Client: The target is the DUF3991 domain-containing protein from Holdemanella biformis: MYLDHAGSNKAFSFSYTNTNRDELHVFEAAIDLLSYMTILKENNENFVTKNYLSLAGANNQANGDIPIFLKSFLSRHPNIKTIVFHLDNDEVGTSAATYMMNRLKNKYHCTDQHPTKYKDVNEELQEMKKV

The starting minibinder is: NLVIKKLLEGIVTKKEFEKFIEKASLEEYAKVLKAIMKKLGLKEIYAVIEQNGKRETYKVILENNKIKLIKL

In silico complex, binder last:
């Protein structure tokens, strides 16, 4: 009982892989990843031509390392050359993206495409659905 | 399930989704994954589910309207 309360369902990481493509899109949460795919689909864009990973509440930079889900994914997918970050539009998300990009820039081409008008990609989708 | 219905309509909030996932059973995870994959037309994804400090990775396959979770 107590253990179930303390951390029964801490994380839910989601990924889609396309080994013929070298671009990885990284999200803070699974719902943002899914929202991004939905936005592309609704704009009639081919969204299966990319690789996607959500960090599922990946921890902050406290240990001086990149999140374990990202590190593990990159290790398993040597085809990746470009990483695009879509973290939340706030100080925590911006700081985390900057930190990861600085750690990875010697091996990967990194860009930041965080939402600018909304707090996160999920809010962007919800605004599109207001009709 | 209200969360799954809202997810399929694209109106579930991050807070609602995370509250649901926090207490979800494996069966409930599978229903969510099936709904997502059907909506997006995806046949294969990977999901990591962490429960009680234990992290398990699944290959998730949607085939013939049936979902299959293969523990890696």
């Amino acid at each position: 009982m107590y253990l179930d309360h303390a951390g029964s369902n801490k994380a839910f990481s989601f990924s889609y892989t396309n080994t013929n493509r070298d671009e990885l899109h990284v999200f803070e949460a699974a719902i943002d990843l899914l929202s991004y795919m939905t936005i592309l689909k609704e704009n009639n864009e081919n969204f299966v031509t990319k690789n996607y990973l959500s960090l599922a509440g990946a921890n902050n930079q406290a240990n001086g390392d990149i999140p374990i889900f990202l590190k593990s994914f990159l290790s398993r997918h040597p085809n990746i050359k470009t990483i695009v970050f879509h973290l939340d539009n706030d100080e925590v998300g911006t700081s985390a993206a900057t930190y990861m990009m600085n750690r990875l820039k010697n091996k990967y081409h990194c860009t930041d495409q965080h939402p600018t008008k909304y707090k996160d990609v999920n809010e962007e989708l919800q605004e599109m659905k207001k009709v | 399930n209200l969360v799954i219905k809202k997810l399929l309509e694209g109106i579930v909030t991050k807070k609602e989704f995370e509250k649901f996932i926090e207490k979800a059973s494996l069966e409930e995870y599978a229903k969510v994954l099936k709904a997502i994959m059907k909506k997006l037309g995806l046949k294969e994804i990977y999901a990591v589910i962490e429960q009680n400090g234990k992290r398990e990775t699944y290959k998730v396959i949607l085939e013939n309207n049936k979902i299959k979770l293969i523990k890696l």

Consultant: Nothing here is measured; the structures and the effects on binding are all computed predictions.

Client: After changing the binder's isoleucine 36 to leucine, how well does it bind?

Consultant: Less well than before, by prediction. In the binder's third helix, Ile36 rests against target Leu34, whereas leucine only grazes it. Binder Leu33 also loses contact with target Phe12. The two side chains are equal in size, so the different branching probably spoils the fit.

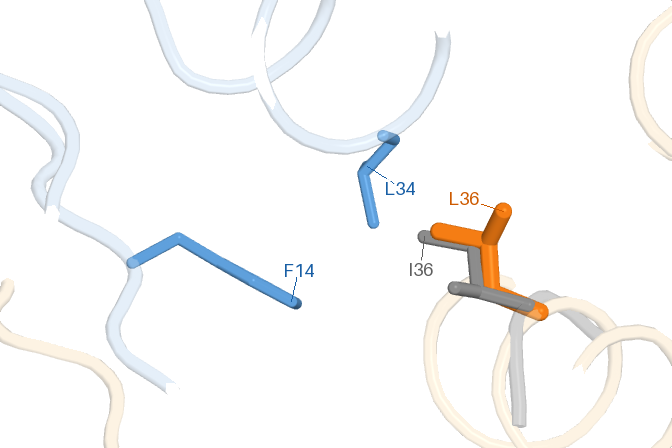
Isoleucine 36 to leucine, with the old side chain gray, the new one orange, and target Phe14 and Leu34 blue. Throughout, dashed lines are the polar contacts of just the one model drawn; a bond that most other predictions lack is treated as absent in the text.

Client: Were the binder to carry lysine 23 to glutamine and alanine 24 to arginine, how would it fare?

Consultant: It is expected to fare worse than the running best, still the starting design. Binder position 23, ending the second helix, gives up only a faint contact with target Asn9. In the following loop, Ala24 has a backbone hydrogen bond to Asn9 that Arg24 lacks. That loss may be the cause, though neither change is isolated.

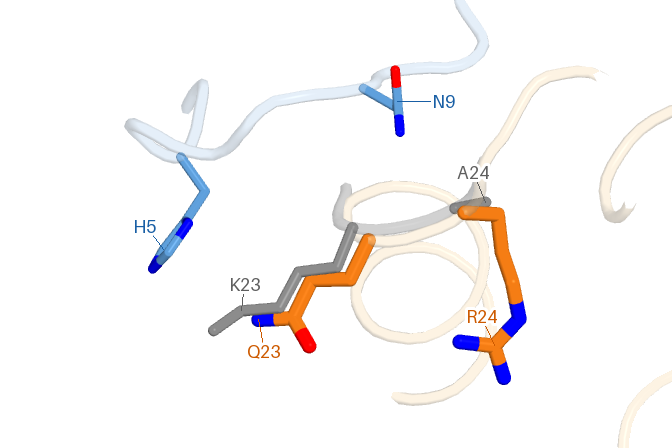
Lysine 23 to glutamine and alanine 24 to arginine, with target His5 and Asn9.

Client: Is the valine 12 to methionine candidate a stronger or weaker binder than the running best?

Consultant: Stronger, as predicted, and it becomes the running best. This binder loop residue keeps its backbone hydrogen bond to target Asn122 and now also lies against target Ile31. The longer, flexible methionine seems to reach a nonpolar surface that valine cannot, although binder Leu33 loses contact with target Phe12.

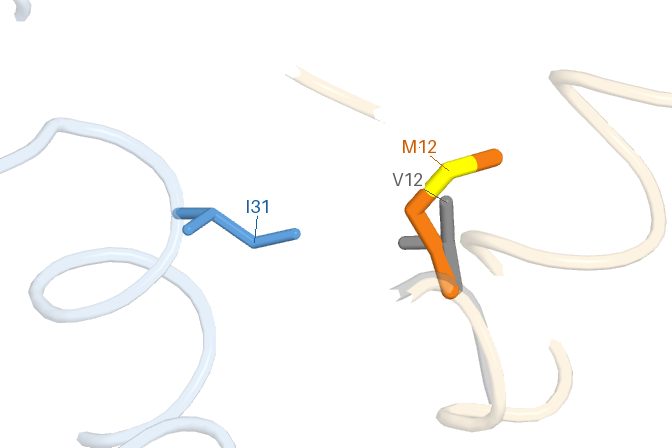
Valine 12 to methionine, beside target Ile31.

Client: Does the binder bind better with isoleucine 11 to tyrosine?

Consultant: No, predicted binding is worse, so Ile11 stays. In the same loop, isoleucine only brushes target Gln126, while tyrosine leans on target Lys129. Binder Met12 gains a backbone hydrogen bond to Gln126, and binder Phe17 meets target Ala30. These gains do not explain the decline.

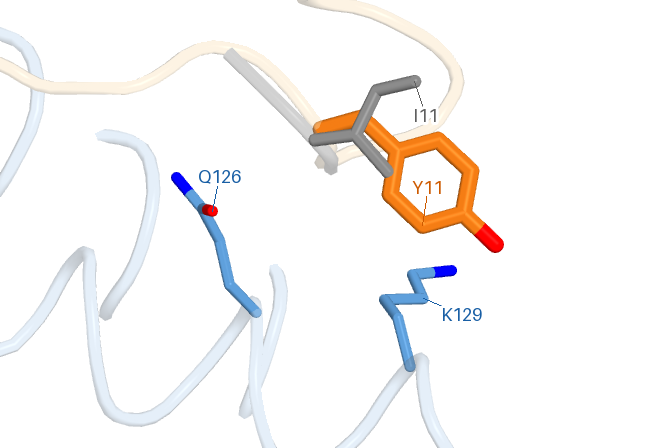
Isoleucine 11 to tyrosine, with target Gln126 and Lys129.

Client: After changing glycine 10 to lysine and arginine 55 to histidine, how well does it bind?

Consultant: Far less well, the predictions say, and neither change is kept. The binder's loop residue Gly10 sits lightly against target Leu125, Gln126 and Lys129. Lysine presses into target Thr38, Leu125 and Lys129 and forms a salt bridge with Glu42, but brings its positive charge near that of Lys129. On the binder's second strand, His55 keeps contact with target Phe69 and adds Ile68. Repulsion or the loss of glycine's backbone freedom could be responsible, but so could the histidine.

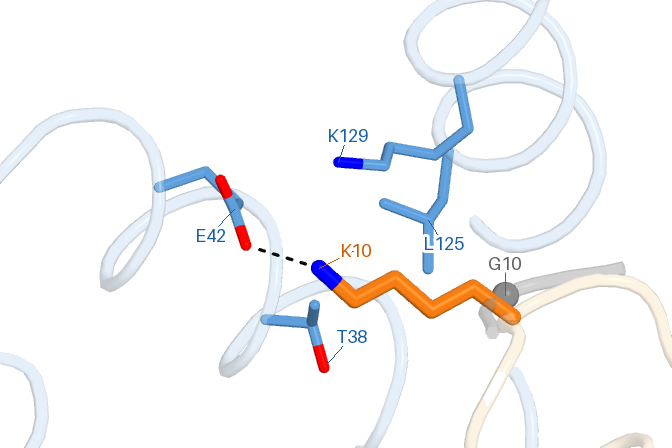
Glycine 10 to lysine, among target Thr38, Glu42, Leu125 and Lys129.

Client: How would a candidate carrying leucine 40 to glutamate fare against the running best?

Consultant: Far worse, by prediction, so it is dropped. Leu40, in the binder's third helix, nestles against target Met37 and Phe47. Glutamate keeps only Phe47, and binder Leu42 loses Met37 too. Placing a charge against this greasy patch probably costs more than the new backbone hydrogen bonds from binder Gly10 and Met12 to target Gln126 return.

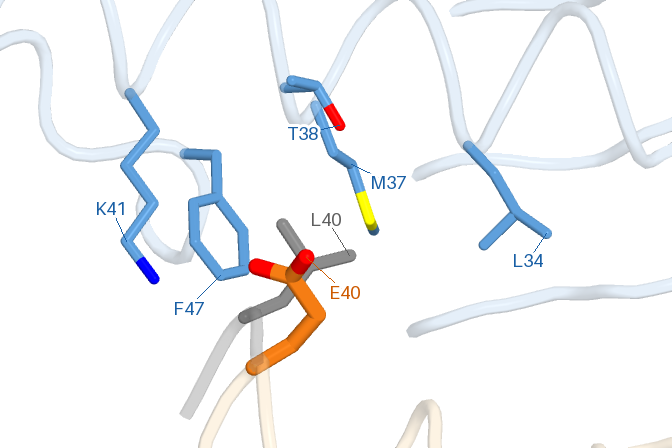
Leucine 40 to glutamate, with target Leu34, Met37, Thr38, Lys41 and Phe47.

Client: Is the lysine 39 to proline candidate stronger or weaker?

Consultant: Much weaker, as modelled, so Lys39 stays. This third-helix lysine only skims target Thr38 and Lys41. With proline there is a backbone hydrogen bond to Lys41, but binder Met12 comes away from target Ile31. Proline lacks the amide hydrogen that helices rely on, so it may distort this one.

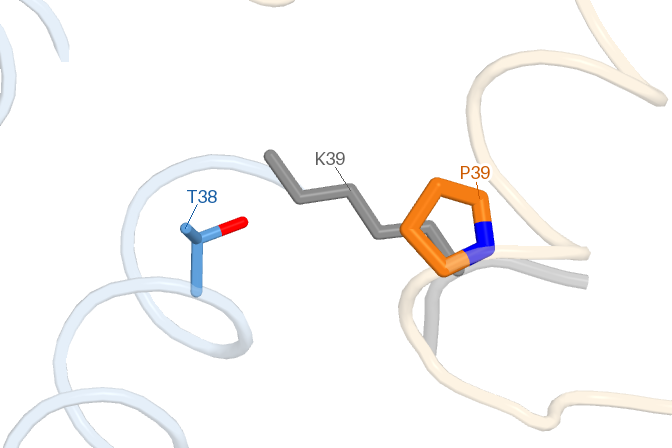
Lysine 39 to proline, near target Thr38.

Client: Does the binder bind better with leucine 40 to phenylalanine?

Consultant: Yes, it is predicted to, and Phe40 joins Met12 in the running best. The ring keeps target Met37 and Phe47 and extends to Thr38 and Lys41, apparently filling the patch more completely while staying nonpolar. Backbone hydrogen bonds also appear from binder Glu9 to target Lys129, and from binder Gly10 and Met12 to target Gln126. In exchange, binder Leu33 and Leu42 lose target Phe14 and Met37, respectively.

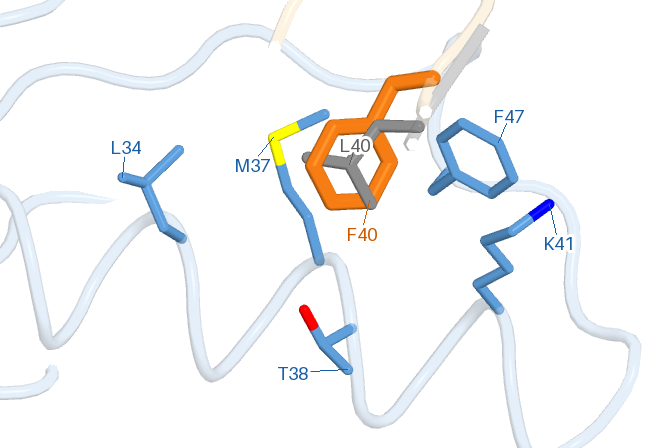
Leucine 40 to phenylalanine, with target Leu34, Met37, Thr38, Lys41 and Phe47.

Client: After changing tyrosine 29 to leucine and isoleucine 36 to phenylalanine, how well does it bind?

Consultant: Better than before, by prediction, and both changes carry forward. Both lie in the binder's third helix. Leu29 contacts target Phe12 as tyrosine does, while Phe36 spans target Leu34 and Met37 instead of Phe14 and Leu34. Nearby contacts rearrange: binder Leu33 shifts from target Phe12 to Phe14, binder Leu7 reaches Leu34, and binder Ile21 gains a backbone hydrogen bond to target Lys10, though the binder's first strand loses some packing. The helix may fit the hydrophobic surface better, but neither change can take the credit alone.

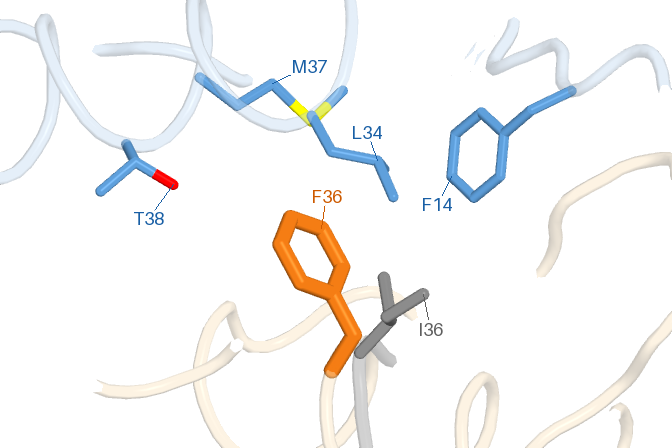
Isoleucine 36 to phenylalanine, with target Phe14, Leu34, Met37 and Thr38.

Client: Were it to carry glycine 10 to tyrosine and isoleucine 45 to leucine, how would it fare?

Consultant: It is expected to fare far worse, leaving the running best unchanged. Binder Tyr10 contacts target Thr38, Leu125 and Lys129 and hydrogen bonds to Glu42, but forfeits glycine's backbone bond to target Gln126. On the binder's first strand, Leu45 keeps target Tyr16 and loses Phe14. Binder Phe17 also parts from target Phe12. Bulk in the loop may unsettle the interface, though this pair cannot separate the causes.

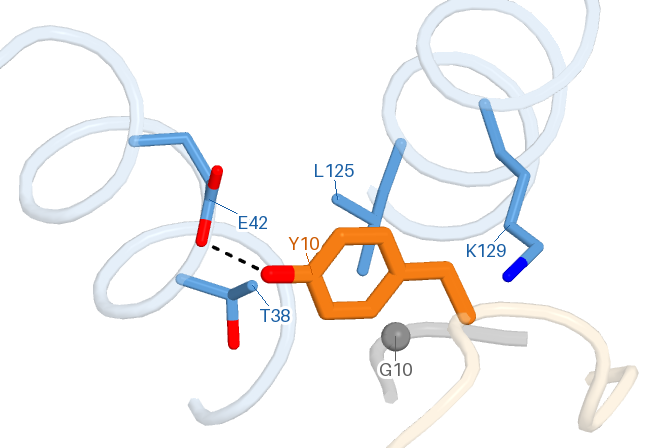
Glycine 10 to tyrosine, among target Thr38, Glu42, Leu125 and Lys129.

Client: Is the candidate with only isoleucine 45 to leucine stronger or weaker than the running best?

Consultant: Weaker, as computed, so Ile45 stays. Here either side chain touches target Phe14 and Tyr16, and binder Ala47 and Ile49 even gain packing, so the contacts offer no explanation. Isoleucine, branched close to the backbone, may simply suit a strand better. The decline is smaller than with the pair, suggesting that Tyr10 adds harm of its own.

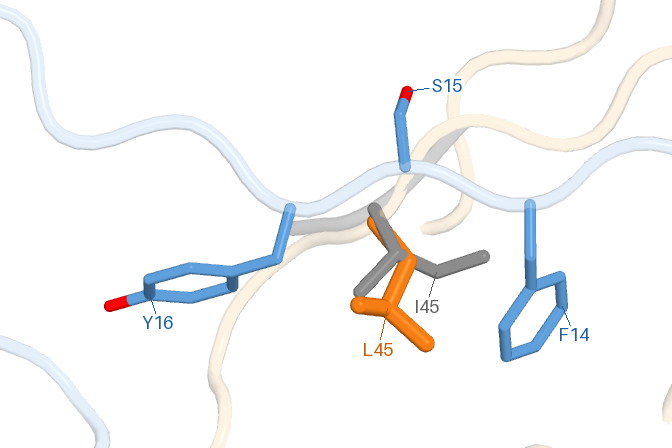
Isoleucine 45 to leucine, beside target Phe14, Ser15 and Tyr16.

Client: Does the binder bind better with leucine 42 to serine?

Consultant: No, predicted binding is far worse, and the change is discarded. From the loop after the third helix, binder Leu42 bridges target Tyr16 and Met37 in the running best. Serine reaches only Tyr16 and, being small and polar, probably leaves that hydrophobic surface poorly covered.

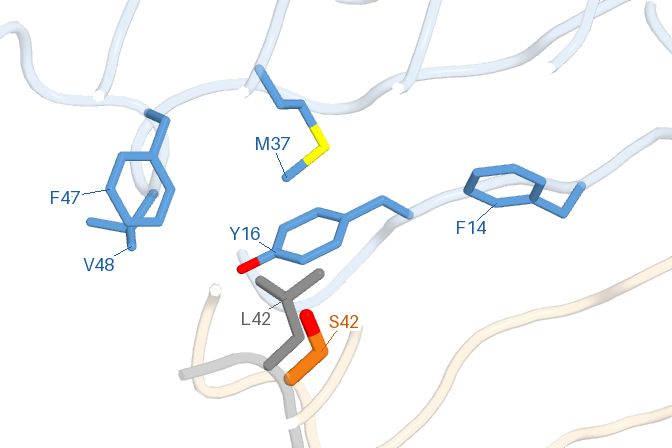
Leucine 42 to serine, with target Phe14, Tyr16, Met37, Phe47 and Val48.

Client: After changing threonine 13 to leucine, how well does it bind?

Consultant: About as well as before, by prediction, so Thr13 remains. This binder loop residue has only glancing contact with target Ile31, Asn122 and Gln126. Leucine settles against Gln126, but covering a polar side chain presumably earns little.

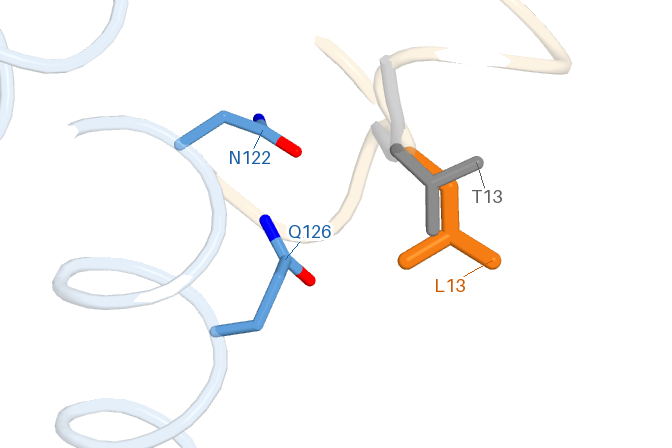
Threonine 13 to leucine, near target Asn122 and Gln126.

Client: How would the binder fare were it to carry leucine 42 to isoleucine?

Consultant: Worse than the running best, in the predictions, so Leu42 is retained. Isoleucine keeps target Tyr16 and Met37 and adds Phe47, so lost contact is not the reason. Its branching may suit this loop less well.

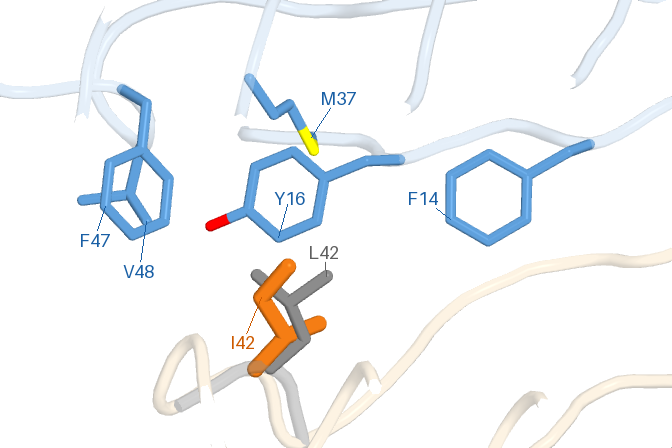
Leucine 42 to isoleucine, with target Phe14, Tyr16, Met37, Phe47 and Val48.

Client: Is the candidate with tyrosine 46 to glutamate and alanine 47 to leucine stronger or weaker?

Consultant: Weaker, as modelled, and neither change is adopted. On the binder's first strand, Glu46 preserves the backbone pairing with target Ser15 and adds a salt bridge to Arg76, while Leu47 meets target Phe14. However, binder Phe17 loses target Phe12, and binder Ile21 and Ile49 lose their packing against target Lys10. The larger leucine may displace its neighbours, or glutamate may favor the strand less.

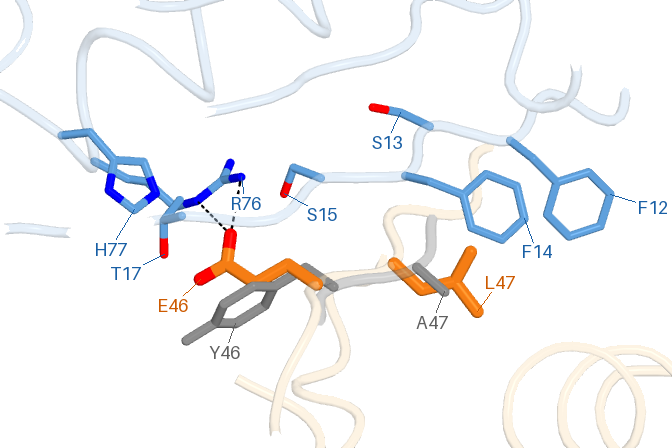
Tyrosine 46 to glutamate and alanine 47 to leucine, with target residues including Phe12, Phe14, Ser15 and Arg76.

Client: Does the binder bind better with lysine 23 to phenylalanine?

Consultant: No, predicted binding is about the same, and Lys23 stays. Neither side chain holds a lasting contact with the target from this second-helix position, which probably explains the indifference. Elsewhere, binder Phe17 gains target Leu34 while binder Met12 loses target Ile31.

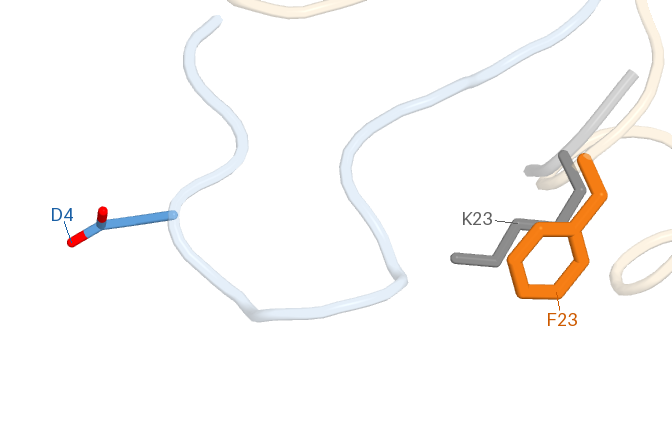
Lysine 23 to phenylalanine, with target Asp4.

Client: After changing glutamate 9 to serine, how well does it bind?

Consultant: It is expected to bind about as well as before, so the running best stands. Glu9, in the binder's first helix, has a backbone hydrogen bond to target Lys129, whereas serine hardly meets that residue. The bond apparently contributes little.

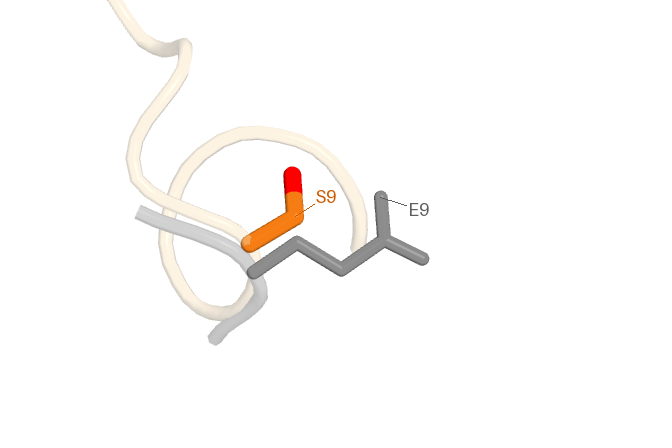
Glutamate 9 to serine, with no target residue close enough to be drawn.

Client: Which design is best overall?

Consultant: The one combining valine 12 to methionine, tyrosine 29 to leucine, isoleucine 36 to phenylalanine and leucine 40 to phenylalanine. It is predicted to bind far better than the start, and its interface is modelled with confidence.

Its sequence is: NLVIKKLLEGIMTKKEFEKFIEKASLEELAKVLKAFMKKFGLKEIYAVIEQNGKRETYKVILENNKIKLIKL

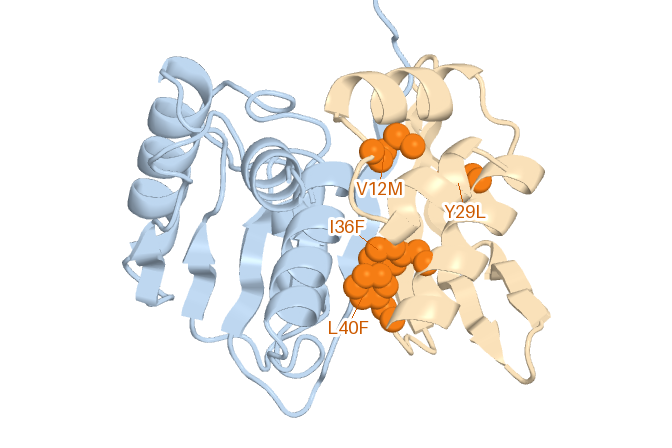
The whole final complex, with the target pale blue, the binder pale orange and the side chains that differ from the start as orange spheres.

Client: What does this target want from a binder?

Consultant: The predictions favor well-fitted hydrophobic side chains over the target's Ile31, Leu34, Met37 and Phe47 and its aromatic strand residues Phe12, Phe14 and Tyr16. On the binder, that means methionine at 12, phenylalanine at 40, Phe36 together with Leu29, leucine at 42 and isoleucine at 45.

The favored design also retains polar anchors, though no candidate tests their removal. Binder Tyr46, Val48 and Glu50 pair backbone to backbone with target Ser15, Ser13 and Ala11, and binder Lys14 forms salt bridges with target Asp32, Asp88 and Asp120.

Within the binder, the predictions favor keeping Ile11 and, on the less certain evidence of paired changes, the small Gly10, Ala24 and Ala47. Positions 9, 13 and 23 tolerate the single changes tried, without gain. The predictions weigh heavily against a negative charge at 40, proline at 39 and a small polar residue at 42. They also disfavor swapping leucine and isoleucine at 36, 42 and 45, which suggests that shape matters here along with hydrophobicity.